Substitutions in a minibinder against UPF0201 protein CSUB_C1074

The target was UPF0201 protein CSUB_C1074 from Caldiarchaeum subterraneum.

Target sequence: MNLSATVTAPVNFTEDEEKVAKALLNIFPKAVLIQKGDGKVVAHVEGTAGFEKLRMIIRSRRIRNTVRALLNKGLRDNTVTFYLNKQAASVGKVSFFEEGEVMALGPITVVVETDEPKKFIEWLTE

Starting binder, a 64-residue minibinder: NEEIEDIEELIEILEDSIRNLRRGLRKPDYSKEEKKEVRQLIRAFREEIRHLERKLEKAKEAAN

Predicted structure:
């Protein structure tokens, strides 16, 4: 499957830009930083290799069914969108934002573009 | 229970975030507008923690 993603995190004036970038890379260690500035960090993720750490964390925490449901809710056309807690990511942990949750400093926003979105969701949560 | 432990740890991380924001209000030279925004952030973090505390209570009930 063709698979790429844009991973974006806001940088509030109370935050350190490099620490926000590190939080992103803690979850997506193969991501390529393409922007730091204008109040955000943006990175590119290419292929399933770029999601292997996230897949491992989902599997090890036995949250596969919960994450699968959340990813399906974020599916629109060939795009899967989901949101990670930036504070959790800063210590290498994964916590998904669910509907109705407060996002004080904003989330890590992951926008996945793929020609096989249901196959991606199944693979990520297998 | 891994879910309970995960929620408890996240609450602790967010409480530390609030402490850091409060410390910032006492020391650095934030503008009036920035201080107002920091207080709004602290309030938003408290809301986030209250939501997690409800999830934690639900998780503890399910474990019994």
């Amino acid at each position: 499957m063709n698979l790429s993603a844009t991973v974006t995190a806001p940088v509030n004036f109370t935050e350190d830009e490099e620490k926000v970038a590190k939080a992103l890379l803690n979850i997506f260690p193969k991501a390529v930083l393409i922007q730091k500035g204008d109040g955000k960090v943006v990175a590119h993720v290419e292929g399933t290799a770029g999601f292997e750490k996230l897949r491992m964390i989902i599997r090890s925490r036995r949250i596969r069914n919960t994450v699968r449901a959340l990813l399906n809710k974020g599916l629109r056309d060939n795009t899967v969108t989901f949101y990670l807690n930036k504070q959790a990511a800063s210590v290498g942990k994964v916590s998904f934002f669910e509907e109705g949750e407060v996002m004080a400093l904003g989330p890590i926003t992951v926008v996945v573009e793929t020609d096989e979105p249901k196959k991606f969701i199944e693979w990520l949560t297998e | 229970n891994e879910e309970i432990e995960d929620i408890e740890e996240l609450i602790e991380i967010l409480e530390d975030s609030i402490r850091n924001l409060r410390r910032g209000l006492r020391k650095p030279d934030y503008s009036k507008e920035e201080k107002k925004e920091v207080r709004q952030l602290i309030r938003a973090f408290r809301e986030e923690i209250r939501h997690l505390e409800r999830k934690l209570e639900k998780a503890k009930e399910a474990a019994n």

All structures and binding outcomes here were predicted by computation, and none was measured in an assay.

The first candidate carried V38L, in the binder's second helix, where valine had rested against the target's Phe13. The substitution was predicted to compromise affinity severely. No reliable binding pose emerged, perhaps because the longer leucine did not fit the space beside the ring.

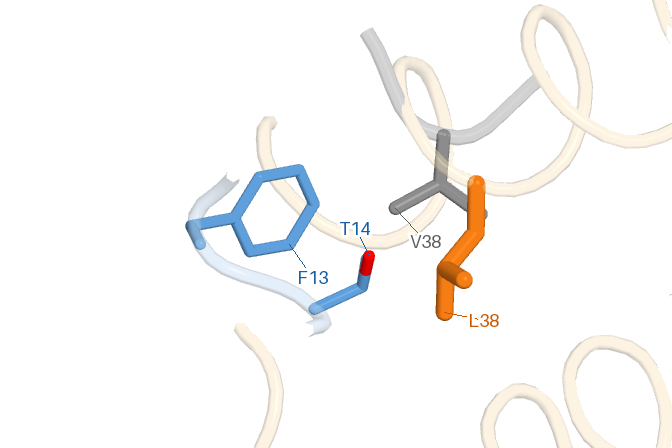
V38L near the target's Phe13 and Thr14, with the old side chain gray, the new one orange and target residues blue. Only one of the repeated predictions is pictured each time, with dashes for its possible hydrogen bonds; only those that persist from model to model count as bonds in the text.

E2P changed a first-helix residue whose backbone had hydrogen-bonded to the target's Arg61. This sequence was predicted to bind about as tightly as the starting binder, which remained the parent sequence. Proline only grazed Arg61, so the bond was probably dispensable.

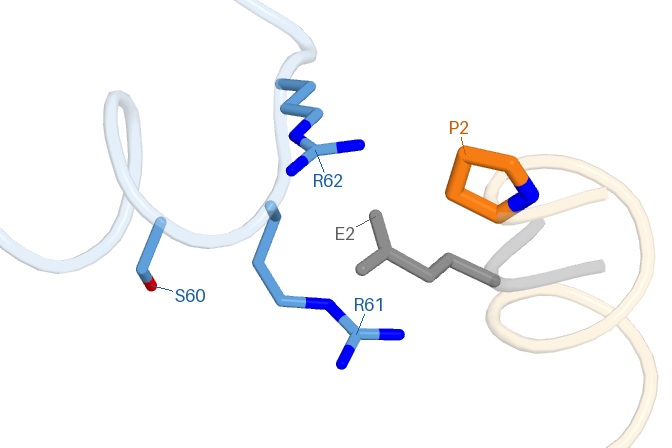
E2P beside the target's Ser60, Arg61 and Arg62.

I13Q replaced a first-helix isoleucine that lay against the target's Gln87 and Val91. It likely made the binder much looser, and no dependable complex was modelled. A polar amide was probably a poor cover for the nonpolar Val91.

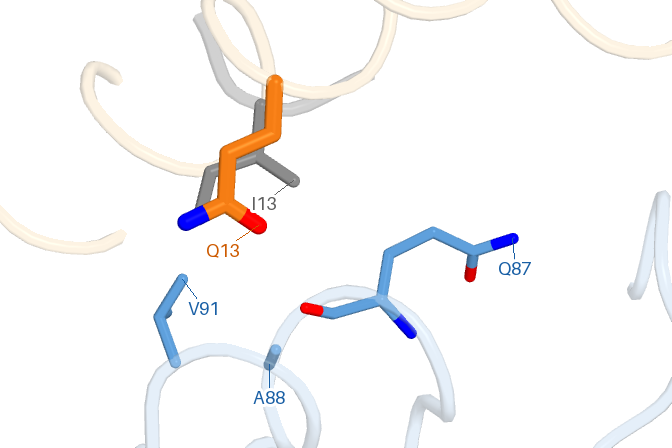
I13Q with the target's Gln87, Ala88 and Val91.

In the second helix, L41R altered a leucine that touched the target's Leu105. The substitution was predicted to reduce affinity. Arginine kept that contact and hydrogen-bonded to the target's Asn12, but the bond may not have repaid the cost of placing a charge beside a hydrophobic residue.

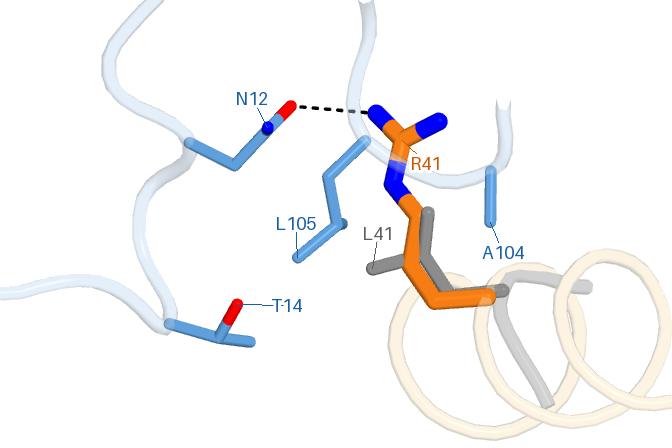
L41R among the target's Asn12, Thr14, Ala104 and Leu105.

E9V removed a first-helix glutamate that leaned on the target's Lys93 and formed a salt bridge with it. This candidate was predicted to bind far more loosely. Valine still touched Lys93, while the binder's Asp6 took up a bridge to that lysine and its Leu10 met the target's Asn85. Neither apparently made up for the acid at position 9.

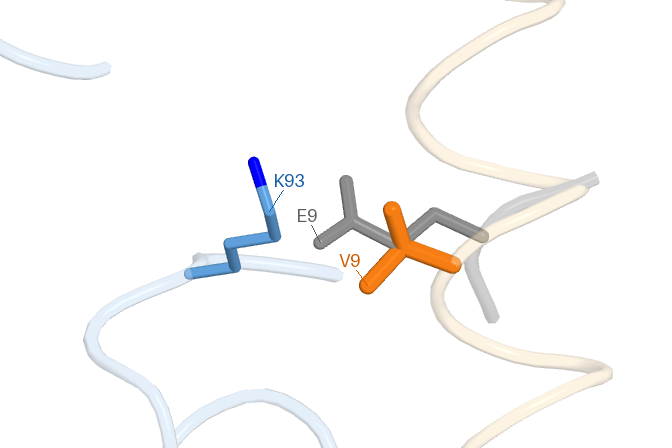
E9V facing the target's Lys93.

F45Y added a hydroxyl to a second-helix ring that contacted the target's Gln87, Ala104 and Leu105. It likely made the binder looser. Tyrosine hydrogen-bonded to Gln87 but left Ala104, and the binder's Leu41 and Ala44 lost their target contacts. The binder's Glu48 gave up a hydrogen bond to the target's Asn85, moving against Leu105 and near the like-charged Glu101. Accommodating the hydroxyl seemed to cost more than its bond returned.

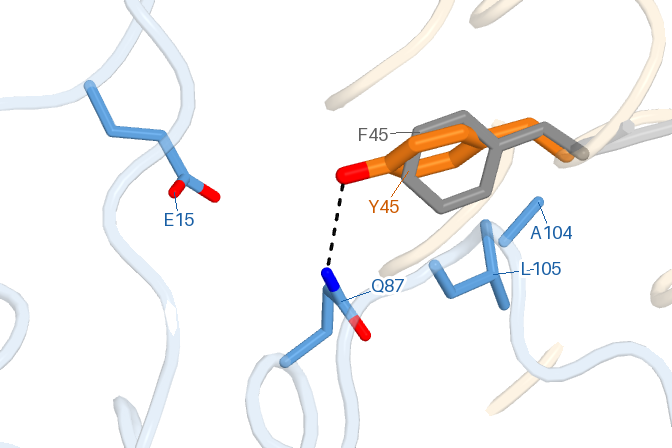
F45Y with the target's Glu15, Gln87, Ala104 and Leu105.

F45L put leucine in place of the same phenylalanine, with its contacts to Gln87, Ala104 and Leu105. The substitution was predicted to leave affinity about unchanged and was not kept. Leucine held Ala104 and Leu105 but not Gln87, while the binder's Leu10 reached the target's Asn85 and its Glu48 hydrogen-bonded to the Ala104 backbone. Nonpolar character probably mattered more here than an aromatic ring.

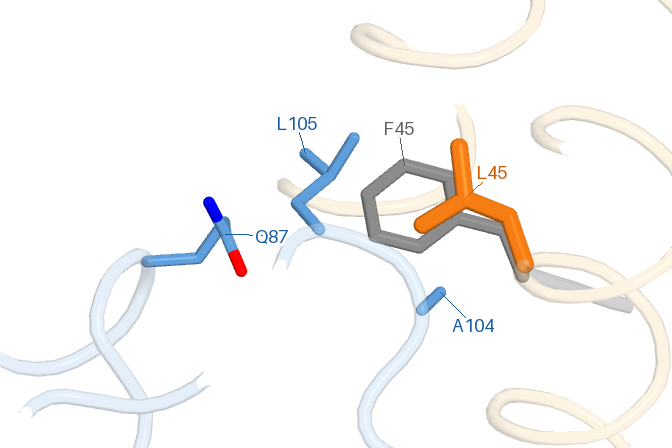
F45L with the target's Gln87, Ala104 and Leu105.

L21D replaced a first-helix leucine that sat against the target's Thr14. The resulting sequence was predicted to bind much more loosely. Aspartate hardly reached Thr14, and although the binder's Leu41 gained the target's Ala104, its Phe45 lost Gln87. A short, charged side chain probably could not supply leucine's packing, and aspartate also tends to destabilize helices.

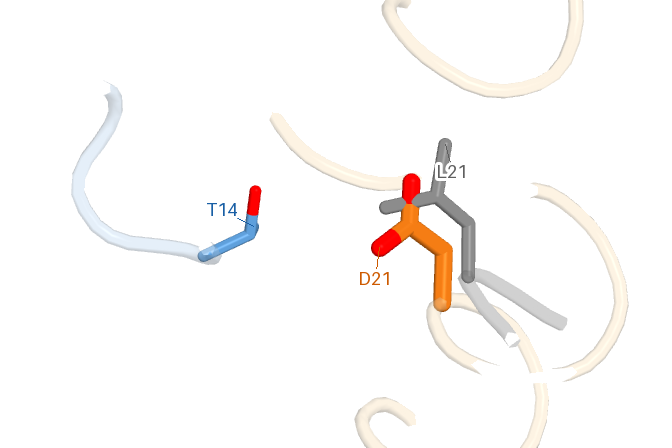
L21D beside the target's Thr14.

E9R reversed the charge of the binder glutamate that paired with the target's Lys93. It likely made the binder far looser, and no credible pose was found. Arginine would be expected to repel the lysine. Together with the valine result, this pointed to a need for negative charge here.

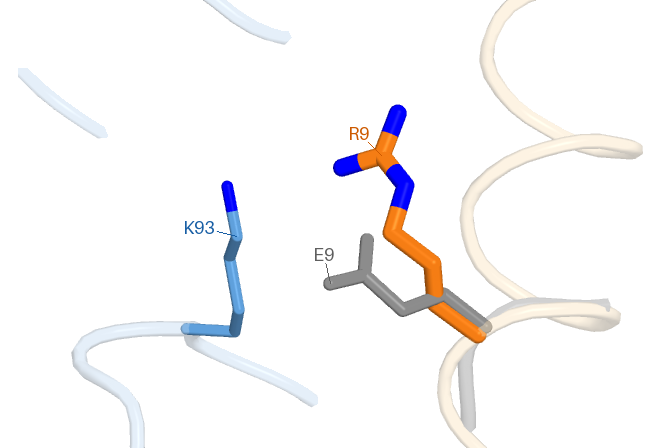
E9R facing the target's Lys93.

Late in the second helix, K55M replaced a lysine that formed a salt bridge with the target's Glu101. The substitution was predicted to lower affinity. Methionine made no lasting contact with the target, presumably because a neutral side chain offered little to this acidic loop.

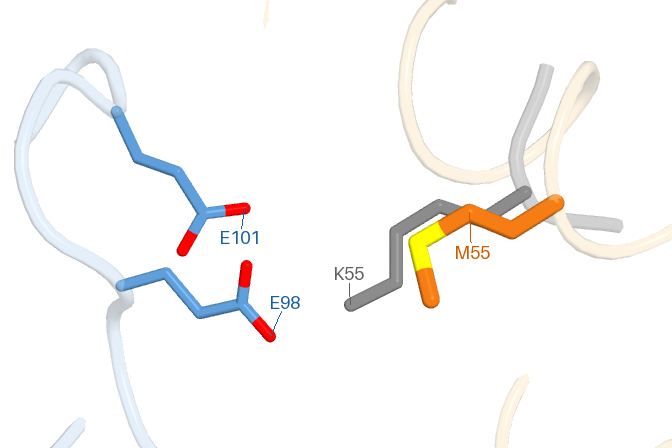
K55M near the target's Glu98 and Glu101.

E34Q neutralized a second-helix glutamate that lay against the target's Phe13. This candidate was predicted to bind more tightly and became the parent sequence. Glutamine kept the same contact, so the contacts alone did not explain the gain. An uncharged amide may have been easier to hold beside a hydrophobic ring.

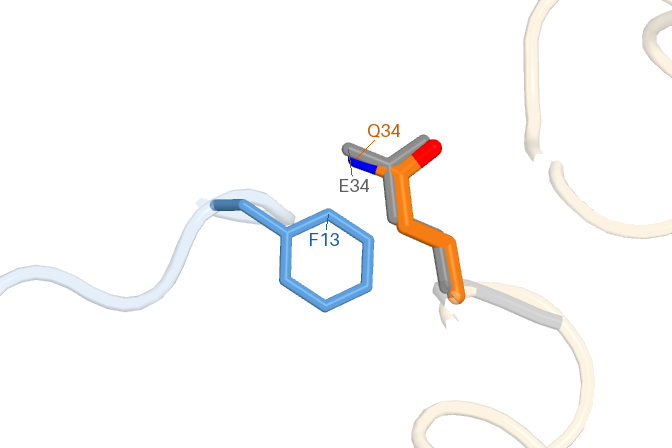
E34Q beside the target's Phe13.

With Gln34 in place, I13T changed the binder isoleucine that contacted the target's Gln87 and Val91. It likely made the binder much looser than the parent. Threonine kept Gln87 but lost Val91, and the binder's Glu48 lost a contact it had in the parent with the target's Phe97. Like glutamine, threonine probably offered Val91 too little nonpolar surface.

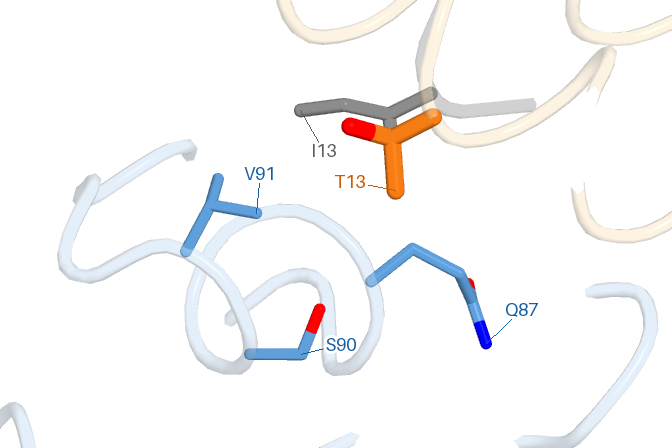
I13T with the target's Gln87, Ser90 and Val91.

E48M replaced a second-helix glutamate that hydrogen-bonded to the target's Asn85 and touched Phe97 and Val102. The substitution was predicted to boost affinity and joined E34Q in the parent sequence. Methionine gave up the hydrogen bond, kept Phe97 and Val102, and added Ala104. Elsewhere, the binder's Glu37 gained a hydrogen bond to the target's Asn12, and its Lys55 lost the bridge to Glu101. A flexible, nonpolar side chain probably suited this largely hydrophobic patch better than a carboxylate.

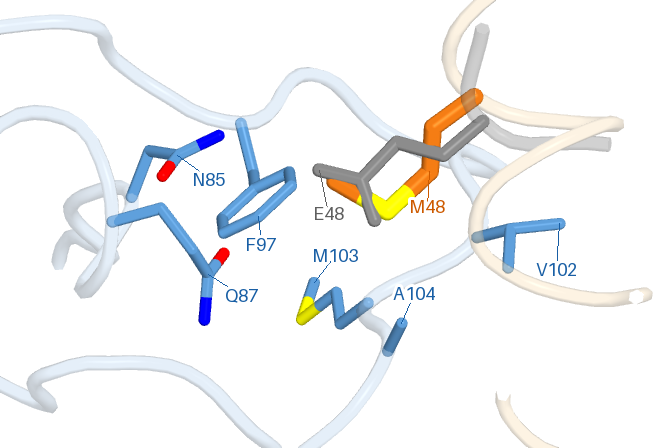
E48M among the target's Asn85, Gln87, Phe97, Val102, Met103 and Ala104.

L41F enlarged the binder leucine that touched the target's Leu105. The sequence containing it was predicted to bind more tightly and became the next parent. Phenylalanine kept Leu105 and extended to the target's Asn12, Phe13 and Thr14, while the binder's Glu37 lost its bond to Asn12. The ring seemed to fill the space between two target loops without the charge that arginine had brought.

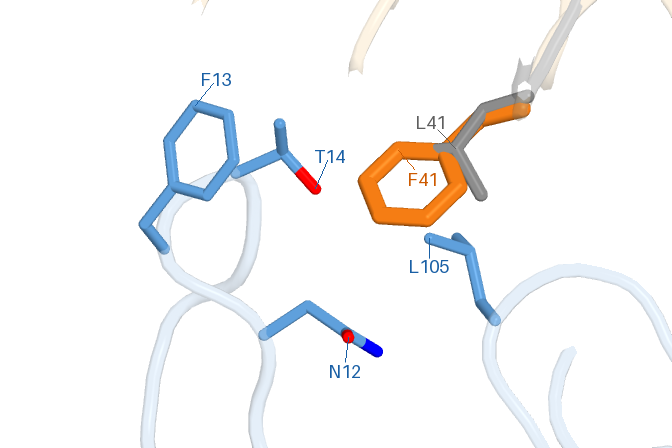
L41F among the target's Asn12, Phe13, Thr14 and Leu105.

V38D put an acid in place of the binder valine that rested against the target's Phe13. It likely made the binder far looser, with no trustworthy pose. Aspartate is close to valine in size but charged, whereas leucine had been nonpolar but larger, so the site appeared sensitive to both polarity and shape.

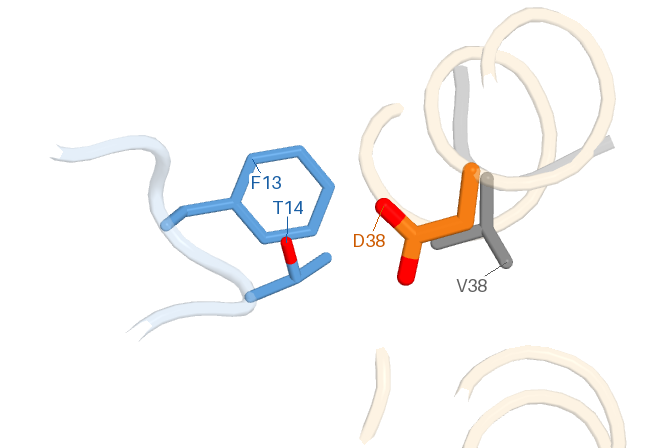
V38D laid onto the parent's pose, near the target's Phe13 and Thr14.

E47Q neutralized a second-helix glutamate that touched the target's Val102 in the parent. The substitution was predicted to have little effect on affinity and was not carried forward. Glutamine made the same contact, suggesting that the charge mattered little here.

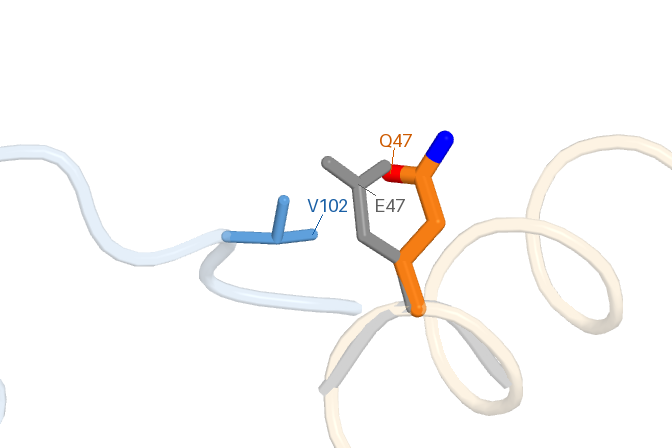
E47Q beside the target's Val102.

F45Y was then made in the parent carrying Gln34, Phe41 and Met48, where Phe45 still contacted the target's Gln87, Ala104 and Leu105. This candidate was predicted to bind more loosely. Tyrosine kept those partners and hydrogen-bonded to Gln87, and the binder's Leu10 met the target's Ala88. Lost contacts therefore could not explain the result. The cost of partly burying a hydroxyl would fit both tyrosine candidates.

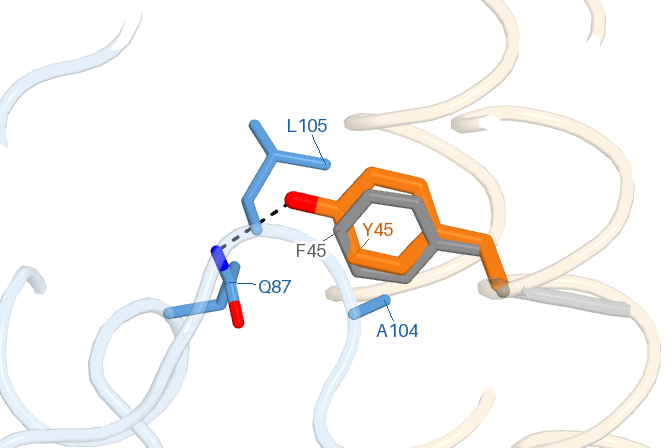
F45Y with the target's Gln87, Ala104 and Leu105.

I13L exchanged the binder isoleucine lying against the target's Gln87 and Val91 for its isomer. It likely made the binder neither tighter nor looser, and the parent was retained. Leucine kept Val91 and lost Gln87, the reverse of threonine, which suggested that covering Val91 was the more important role.

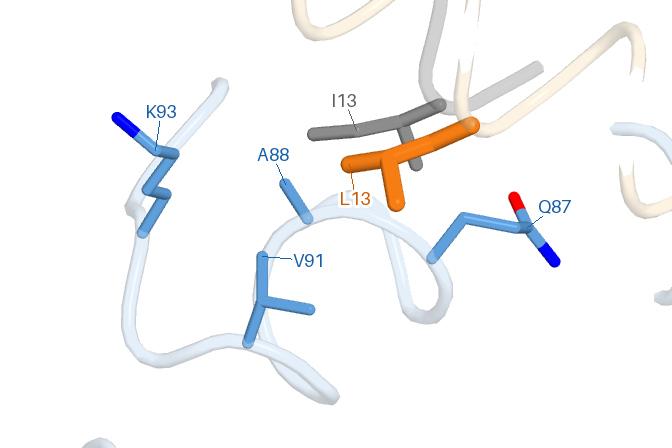
I13L with the target's Gln87, Ala88, Val91 and Lys93.

The best design overall combined E34Q, L41F and E48M. It was predicted to bind far better than the starting binder, and its interface was modelled with confidence.

Final sequence: NEEIEDIEELIEILEDSIRNLRRGLRKPDYSKEQKKEVRQFIRAFREMIRHLERKLEKAKEAAN

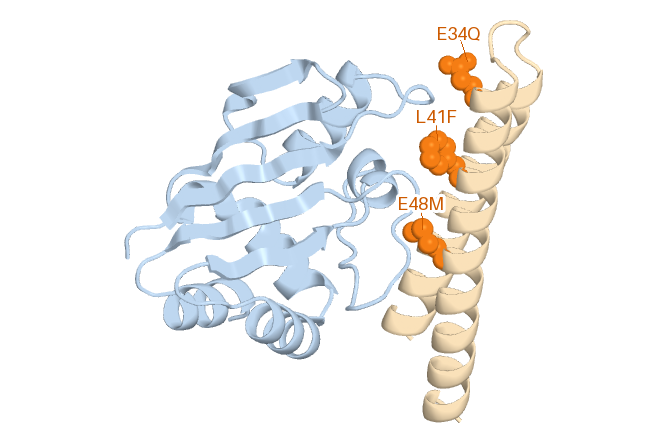
The final complex, with the target pale blue, the binder pale orange and the side chains changed by E34Q, L41F and E48M as orange spheres.

For this target, the predictions favored a largely nonpolar binding face. Around the target's Phe13 and Thr14, they favored leucine at binder position 21, valine at 38, neutral glutamine at 34, and phenylalanine at 41, which also reached Leu105. Along the target loop from Phe97 to Leu105, they favored methionine at binder position 48 and phenylalanine or leucine at 45. The target's Val91 called for isoleucine or leucine at binder position 13.

Charge was favored where it had an opposite partner. The binder's Glu9 paired with the target's Lys93, and its Lys55 lay by the acidic loop, bridging to Glu101 at the start and Glu98 in the final design. Binder positions 2 and 47 tolerated the substitutions tried. The predictions argued against removing the charges at 9 and 55, and against polar residues at 13, aspartate at 21 or 38, leucine at 38, arginine at 41 and tyrosine at 45, even though those last two each formed a new hydrogen bond.